The target is a plasmid stabilization protein from Bradyrhizobium.

Target sequence: MILLSRDAVEDVERLRIFLDRANPEAARRALALIWTGIERLQDFPALGMPTEDPDIRQIVLRFGASGYIVRYAILPETGNVLVTRVWHGREARV

Starting binder sequence: MKIEEADKAVIKIKGKNAVIQFYHDDEVIEVEAPGVKLDEKKKIVTLPDGLKFKVTFSFSASKELKIIFARNLNKLQ

Structure prediction before any mutation:
């Protein structure tokens, strides 16, 4: 099961507003990409790379010249994935 | 948390099936809700018990999966 923390929900809300300013249709496509990436974690929770926090992993999703970072934890009691943050990352070509 | 206390919801619709995550402060609960009604003209989602949430935005994650972000109208204050 995939859960979003309240912070992650608010992150997605902020990303939607930011992306809508540039191009509303591209915003929908980017949100679909982010959500599809999040949904893959249900089947492949270890897909993400470790971070500096041993309890937190992340995936990087590319959309054109942009990148998006999804940080998540795997909850040990249930095996559920808790998405903790969703950010517009640094330039995707890095 | 009781569902009427929630200020936000994230609704996942796949075919006839709907799963809703409700938020109040830092607490989240998930509910399967096959009786959810979406009024696209008014941007209102109505739960089987009659609670109403206003759609903030929505998008299709895939051909079969729609995602809706919504807020409880009575909790916007």
């Amino acid at each position: 099961m995939i859960l979003l923390s309240r912070d992650a929900v608010e992150d997605v809300e902020r990303l939607r507003i930011f992306l809508d300013r540039a191009n509303p249709e591209a915003a929908r496509r980017a949100l679909a990409l982010i959500w599809t990436g999040i949904e893959r974690l249900q089947d492949f929770p270890a897909l993400g790379m470790p971070t500096e926090d041993p309890d937190i992993r992340q995936i990087v999703l590319r959309f054109g010249a942009s990148g998006y970072i999804v940080r998540y934890a795997i909850l040990p009691e249930t095996g559920n994935v808790l998405v903790t943050r969703v950010w517009h990352g640094r330039e995707a070509r890095v | 948390m009781k569902i009427e206390e929630a200020d936000k919801a994230v609704i996942k619709i796949k075919g006839k099936n709907a799963v809703i995550q409700f938020y109040h402060d830092d607490e989240v609960i998930e509910v399967e809700a096959p009786g959810v009604k979406l009024d696209e003209k008014k941007k209102i989602v109505t739960l089987p018990d009659g609670l109403k949430f206003k759609v903030t935005f929505s998008f299709s994650a895939s051909k079969e999966l729609k995602i809706i972000f919504a807020r409880n109208l009575n909790k916007l204050q």

All structures and outcomes here are computed predictions, and none comes from an experiment.

## Mutant 1: F59A and R71I

The starting binder is the first incumbent, the best design so far. F59A removes a ring that lies against the target's L31, A32 and W35, and R71I removes a salt bridge to the target's E13.

The mutant scores far below the incumbent and has no reliable docked structure. Losing a hydrophobic surface and a charge pair together could explain this, but their shares cannot be separated.

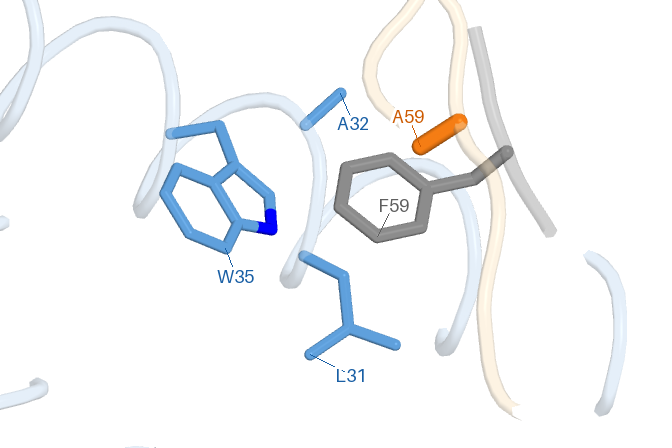
F59A beside the target's L31, A32 and W35, with the old side chain in gray, the new one in orange and target residues in blue. Here and below, any dashes link polar atoms that lie close in one sampled model; the text counts only contacts that most of the models share.

## Mutant 2: L65I and I67L

L65I and I67L swap isomers on one binder strand. L65 only grazes the target's W35, while I67 rests against it.

Predicted binding is much weaker, and the model cannot place the binder with confidence. Both side chains keep their size and hydrophobicity, so the position of the branch may matter, either for fitting W35 or for supporting the strand.

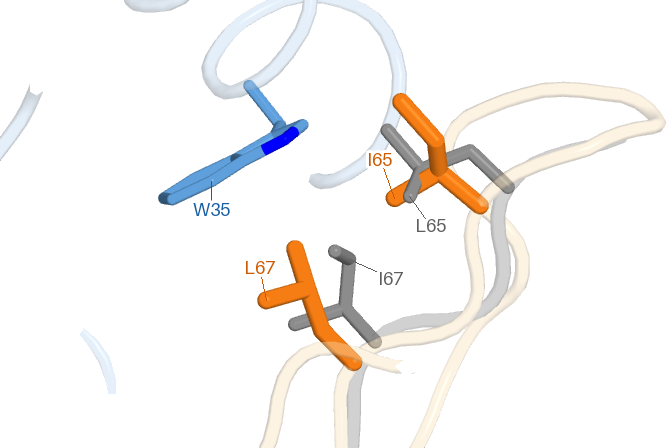
I67L and L65I next to the target's W35.

## Mutant 3: F57Q and F69Q

F57Q replaces a binder ring that touches V12, E13, R16 and L31 on the target's helices. F69Q replaces one that meets the target's V9, V12 and W35.

The pair is expected to hurt badly, and no dependable binding mode emerges. Glutamine is polar and flexible, probably a poor substitute for a flat ring over this largely hydrophobic surface.

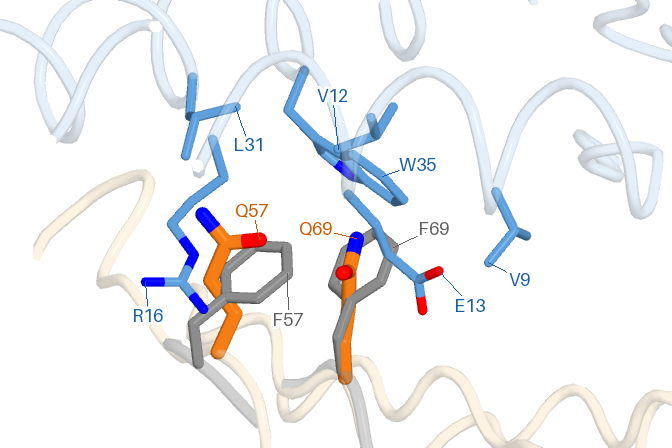
F57Q and F69Q laid onto the incumbent's pose, with the target's V9, V12, E13, R16, L31 and W35.

## Mutant 4: F57Q and L65W

F57Q again takes the ring away from the target's V12, E13, R16 and L31. L65W enlarges a binder residue at the fringe of the target's W35.

This mutant also scores far below the incumbent, with its placement uncertain. Keeping F69 is not enough here, which casts suspicion on F57Q, although the bulky tryptophan could do harm of its own.

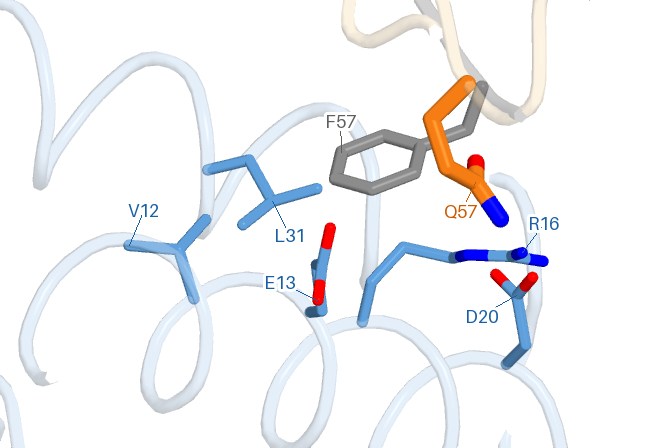
F57Q laid onto the incumbent's pose, near the target's V12, E13, R16 and L31.

## Mutant 5: K12Q and F59P

K12Q neutralizes a binder lysine that leans on the target's W35 and pairs with its E39. F59P removes the ring covering the target's L31, A32 and W35.

The mutant is predicted to bind far more weakly, and its docking is unresolved. Proline lacks the backbone NH used in strand pairing, so it may disturb the binder's sheet as well as uncover the target.

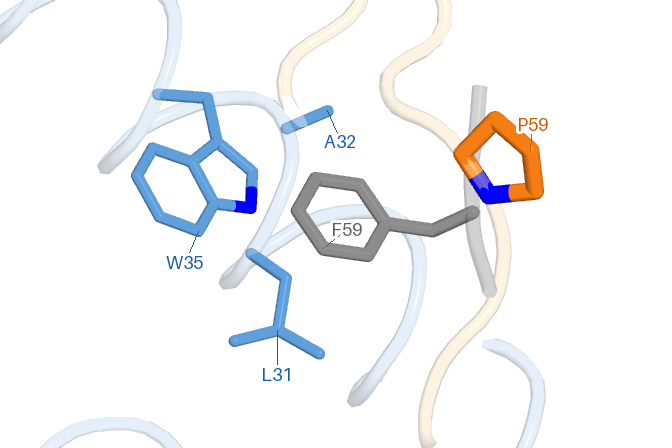
F59P facing the target's L31, A32 and W35.

## Mutant 6: I67V and F69L

I67V trims a binder side chain touching the target's W35. F69L shrinks the one that spans the target's V9, V12 and W35.

Together they are expected to hurt greatly, leaving no trustworthy model of the complex. Both replacements are still hydrophobic, which suggests that this patch needs enough volume and the proper shape too.

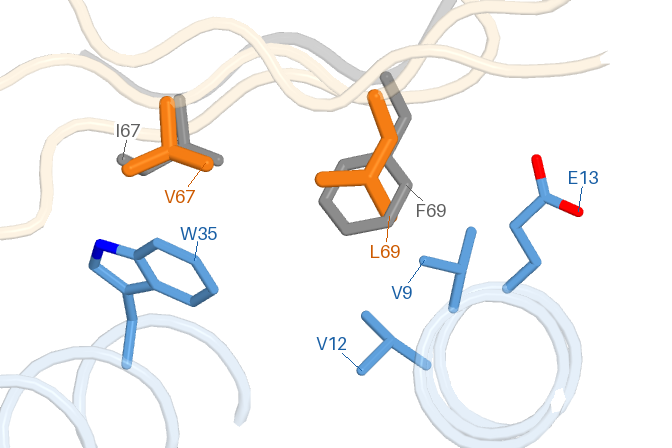
F69L and I67V with the target's V9, V12, E13 and W35.

## Mutant 7: F59Y and L65K

F59Y adds a hydroxyl to the binder ring that contacts the target's L31, A32 and W35. L65K puts a charge where leucine just brushes W35.

The result scores far below the incumbent and cannot be docked reliably. The hydroxyl may be crowded or buried without a partner, but the lysine could also be responsible.

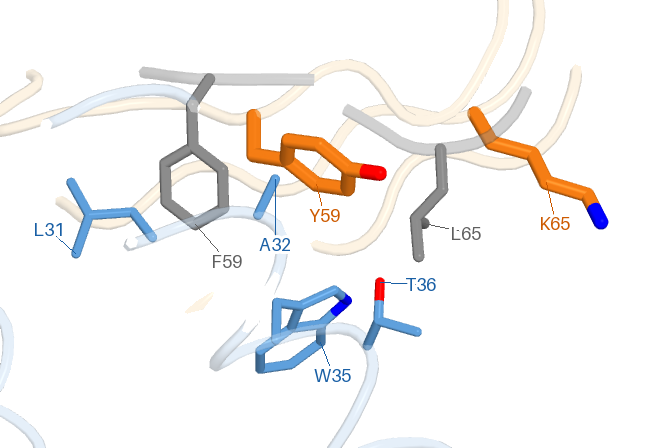
F59Y and L65K near the target's L31, A32, W35 and T36.

## Mutant 8: H24E and F69K

H24E changes a binder residue in marginal contact with the target's R6. F69K replaces the ring against the target's V9, V12 and W35.

Binding is predicted to be much weaker, again without a credible arrangement of the chains. Burying a charge among nonpolar groups is costly, so F69K is the likelier cause, though it is not tested alone.

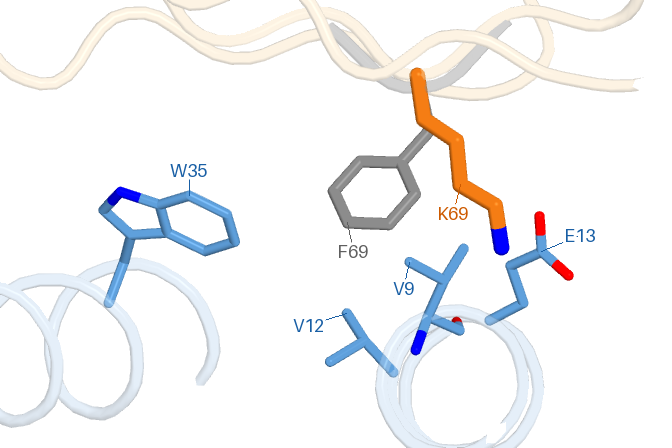
F69K laid onto the incumbent's pose, among the target's V9, V12, E13 and W35.

## Mutant 9: E30I and L65S

E30I replaces a binder glutamate lying against the target's M1. L65S puts a small polar residue in place of the leucine that skims the target's W35.

The mutant is predicted to bind more tightly and becomes the incumbent, so both edits carry forward. I30 reaches the target's L3 as well as M1, while S65 makes no lasting contact. The binder's Q21 gains a hydrogen bond to the target's L4 backbone, and the binder's V10 loses touch with W35. A nonpolar residue plausibly suits M1 and L3 better than a charge does, but the gain could come from either edit.

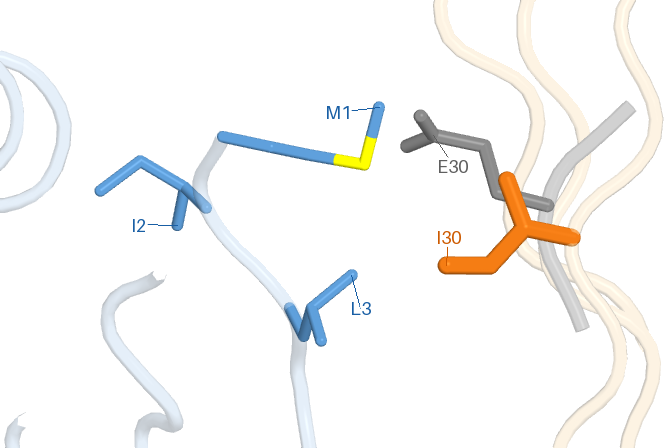
E30I beside the target's M1, I2 and L3.

## Mutant 10: I30F and F57Q

I30F enlarges the binder residue on the target's M1 and L3. F57Q removes the ring from the target's V12, E13, R16 and L31.

This combination scores far below the new incumbent. F30 keeps the same partners, whereas Q57 retains only E13 and R16 and gives up the hydrophobic V12 and L31. The binder's Q21 also loses its hydrogen bond to the target's I2 backbone. As every mutant with F57Q has fared badly, the missing ring is the probable cause.

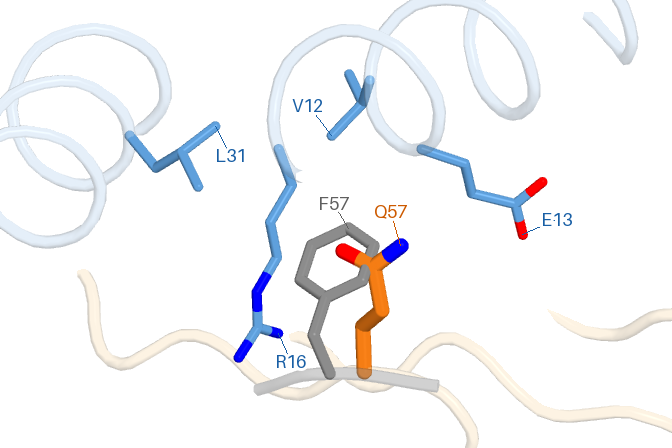
F57Q with the target's V12, E13, R16 and L31.

## Mutant 11: Q21N and F57H

Q21N shortens a binder side chain that hydrogen-bonds to the backbone of the target's I2 and L4 and touches L3. F57H changes the ring on the target's V12, E13, R16 and L31.

The edits are expected to hurt severely, and the binder finds no convincing position. Asparagine may fall short of the target's strand, and histidine may be too small and polar to stand in for phenylalanine.

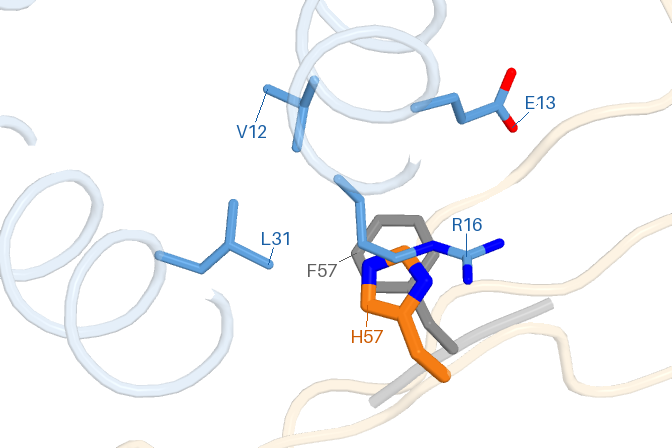
F57H laid onto the incumbent's pose, by the target's V12, E13, R16 and L31.

## Mutant 12: F57M and A61Q

F57M offers the target's V12, E13, R16 and L31 a flexible hydrophobic chain instead of a ring. A61Q lengthens a small binder residue sitting against the target's W35.

Predicted binding is far weaker. M57 misses L31, and Q61 touches the target's E39 as well as W35. The binder's F59 loses the target's A32, and its F69 loses W35. Methionine may underfill the site, or glutamine may nudge the chains out of their close fit.

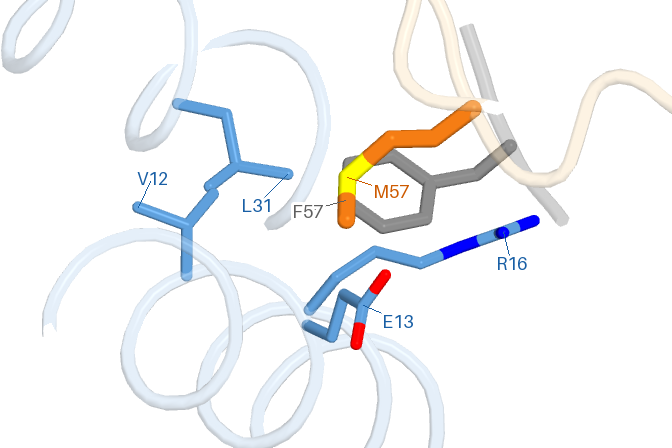
F57M against the target's V12, E13, R16 and L31.

## Mutant 13: K12Q and I30D

K12Q removes the binder's salt bridge to the target's E39. I30D puts an acid in place of the isoleucine on the target's M1 and L3.

The mutant scores about level with the incumbent, which stays. Q12 touches W35 and hydrogen-bonds to the target's I2 backbone, a bond that the binder's Q21 loses. D30 hardly reaches M1 or L3. Unless the edits offset each other, neither the salt bridge nor a hydrophobic residue at position 30 seems essential. This also points to the proline as the main problem in mutant 5.

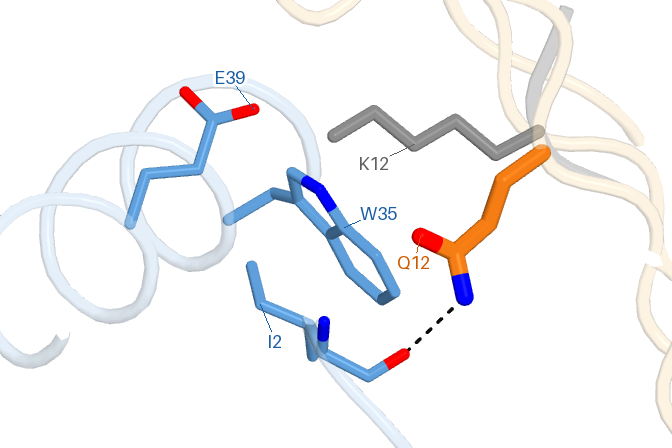
K12Q with the target's I2, W35 and E39.

## Mutant 14: Y23L and I30P

Y23L replaces a binder tyrosine that hydrogen-bonds to the target's L4 backbone and lies along L4, R6 and V9. I30P changes the residue touching the target's M1 and L3.

The mutant scores above the incumbent and takes its place, with both edits kept. L23 holds R6 and V9 but gives up L4, including the hydrogen bond. P30 still meets M1 and L3, and the binder's V10 regains the target's W35. Leucine may let the surfaces settle together, or proline may stiffen the binder locally, but the contacts do not clearly explain the gain.

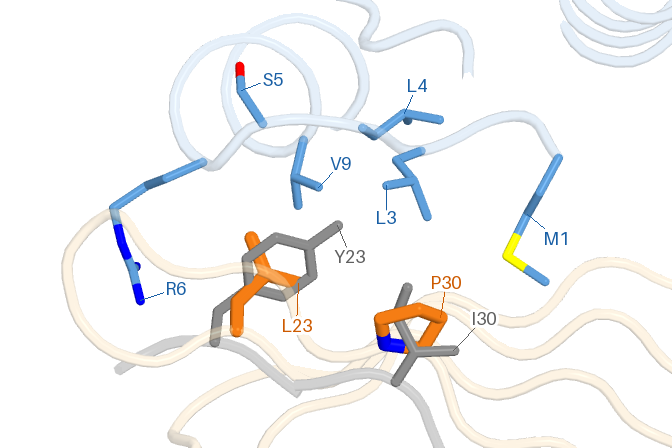
Y23L and I30P along the target's M1, L3, L4, R6 and V9.

## Mutant 15: F57Y and F69V

F57Y adds a hydroxyl to the binder ring on the target's V12, E13, R16 and L31. F69V shortens the side chain against the target's V9, V12 and W35.

The pair is predicted to bind much more weakly. Y57 keeps only E13 and R16, and V69 makes just glancing contact with V9 and E13. The binder's V10 also comes away from V9 and W35. The hydrophobic center appears to loosen as a whole, with neither edit singled out.

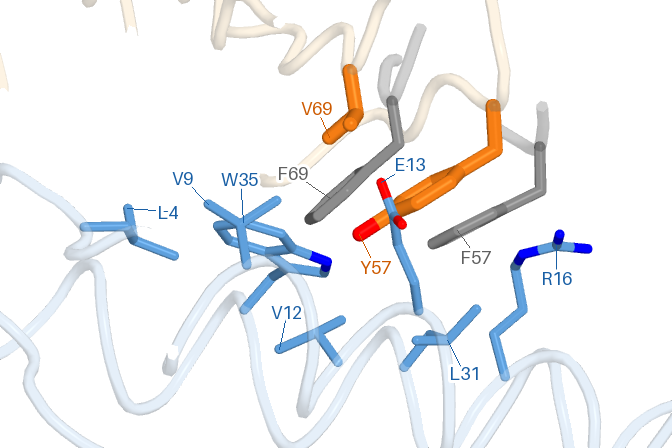
F57Y and F69V around the target's V9, V12, E13, R16, L31 and W35.

## Mutant 16: L23Y and F59T

L23Y restores tyrosine where the binder's leucine touches the target's R6 and V9. F59T replaces the ring over the target's L31, A32 and W35.

These edits are expected to hurt a great deal. Y23 recovers its contact and hydrogen bond with the target's L4, but T59 reaches only W35, which the binder's V10 and F69 both lose. Earlier incumbents accommodated Y23, so the small, polar threonine probably accounts for most of the drop.

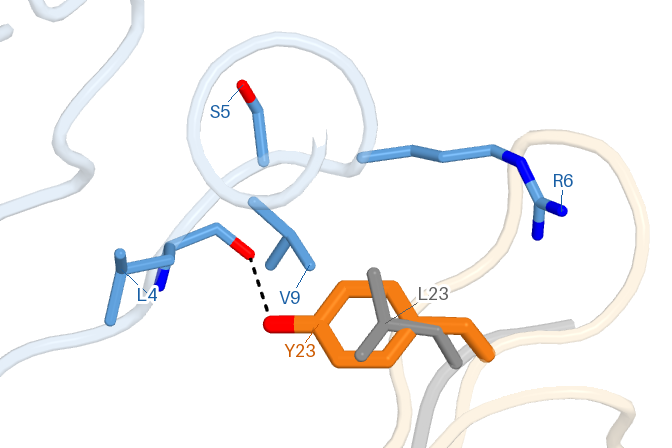
L23Y beside the target's L4, S5, R6 and V9.

## Mutant 17: D25N and F59I

D25N neutralizes a binder loop residue whose backbone hydrogen-bonds to the target's R6. F59I puts a branched aliphatic chain where the ring meets the target's L31, A32 and W35.

The mutant scores below the incumbent, though the drop is smaller than in other mutants altering F59. N25 keeps the backbone bond, while I59 touches only L31. The binder's V10 and F69 lose W35, and its F57 loses L31. Isoleucine seems to supply the hydrophobicity without the ring's reach, and losing a negative charge near R6 may also count.

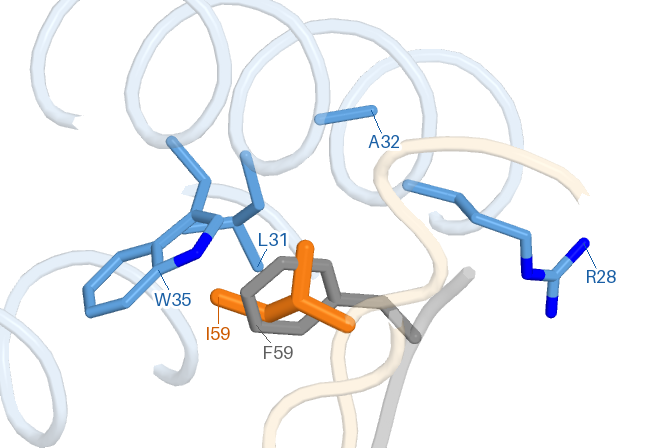
F59I near the target's R28, L31, A32 and W35.

## Mutant 18: L23E and F59H

L23E introduces an acid where the binder's leucine rests on the target's R6 and V9. F59H changes the ring against the target's L31, A32 and W35.

Binding is predicted to be far weaker, with no believable docked structure. Glutamate could in principle pair with R6, but both edits put polar groups against nonpolar target side chains, which is probably the greater effect.

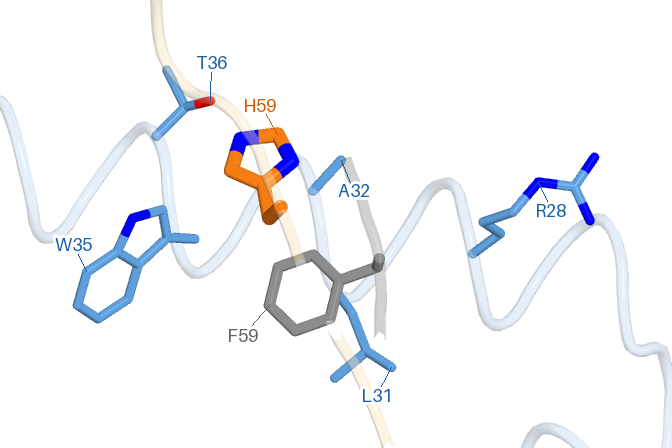
F59H among the target's R28, L31, A32, W35 and T36.

## Mutant 19: L23V and D25S

L23V shortens the binder side chain on the target's R6 and V9. D25S changes the loop residue whose backbone bonds to R6.

The mutant is predicted to bind more weakly and is set aside. V23 keeps both partners, but S25 has no stable contact with the target. The lost hydrogen bond and charge near R6 may explain the decline, although valine could also fill its space less well.

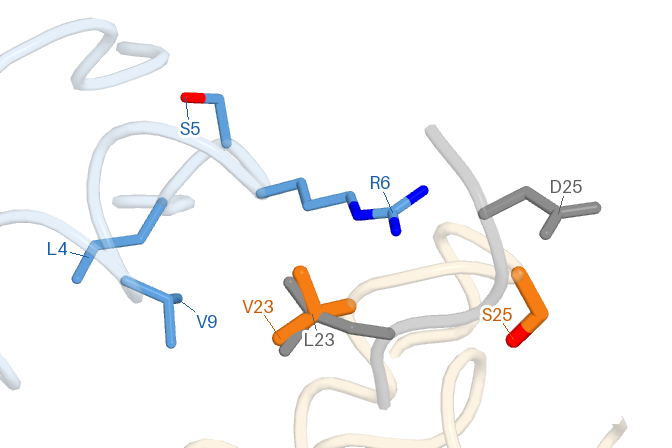
L23V and D25S by the target's L4, S5, R6 and V9.

## What the target wants

The best design is mutant 14, which differs from the start by Y23L, E30P and L65S. It scores far above the starting binder, and its interface is predicted with confidence.

Final binder sequence: MKIEEADKAVIKIKGKNAVIQFLHDDEVIPVEAPGVKLDEKKKIVTLPDGLKFKVTFSFSASKESKIIFARNLNKLQ

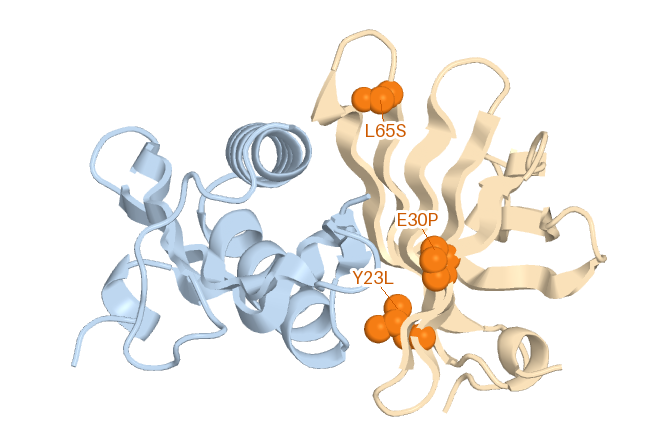
The final complex, with the target in pale blue, the binder in pale orange and side chains that differ from the start as orange spheres.

The predictions favor phenylalanine at binder positions 57, 59 and 69, covering the target's V9, V12, L31, A32 and W35, with V10, A61 and I67 completing the fit around W35. Every mutant that replaces one of these rings scores lower, although each also carries a second edit. Smaller, polar or charged residues there are disfavored, and even tyrosine appears only in much poorer mutants.

Near the start of the target's chain, the predictions favor binder Q21 for hydrogen bonds to the I2 and L4 backbone, leucine at 23 against R6 and V9, and a compact nonpolar residue such as proline at 30 against M1 and L3. Around the rim, the best design keeps binder D7 and D25 at the target's R6, and binder K8 paired with the target's E10 and E13, though D7 and K8 are never varied.

Binder positions 12 and 30 look more forgiving, and serine serves at 65. Such peripheral sites appear the safest places for change, provided the aromatic center stays intact.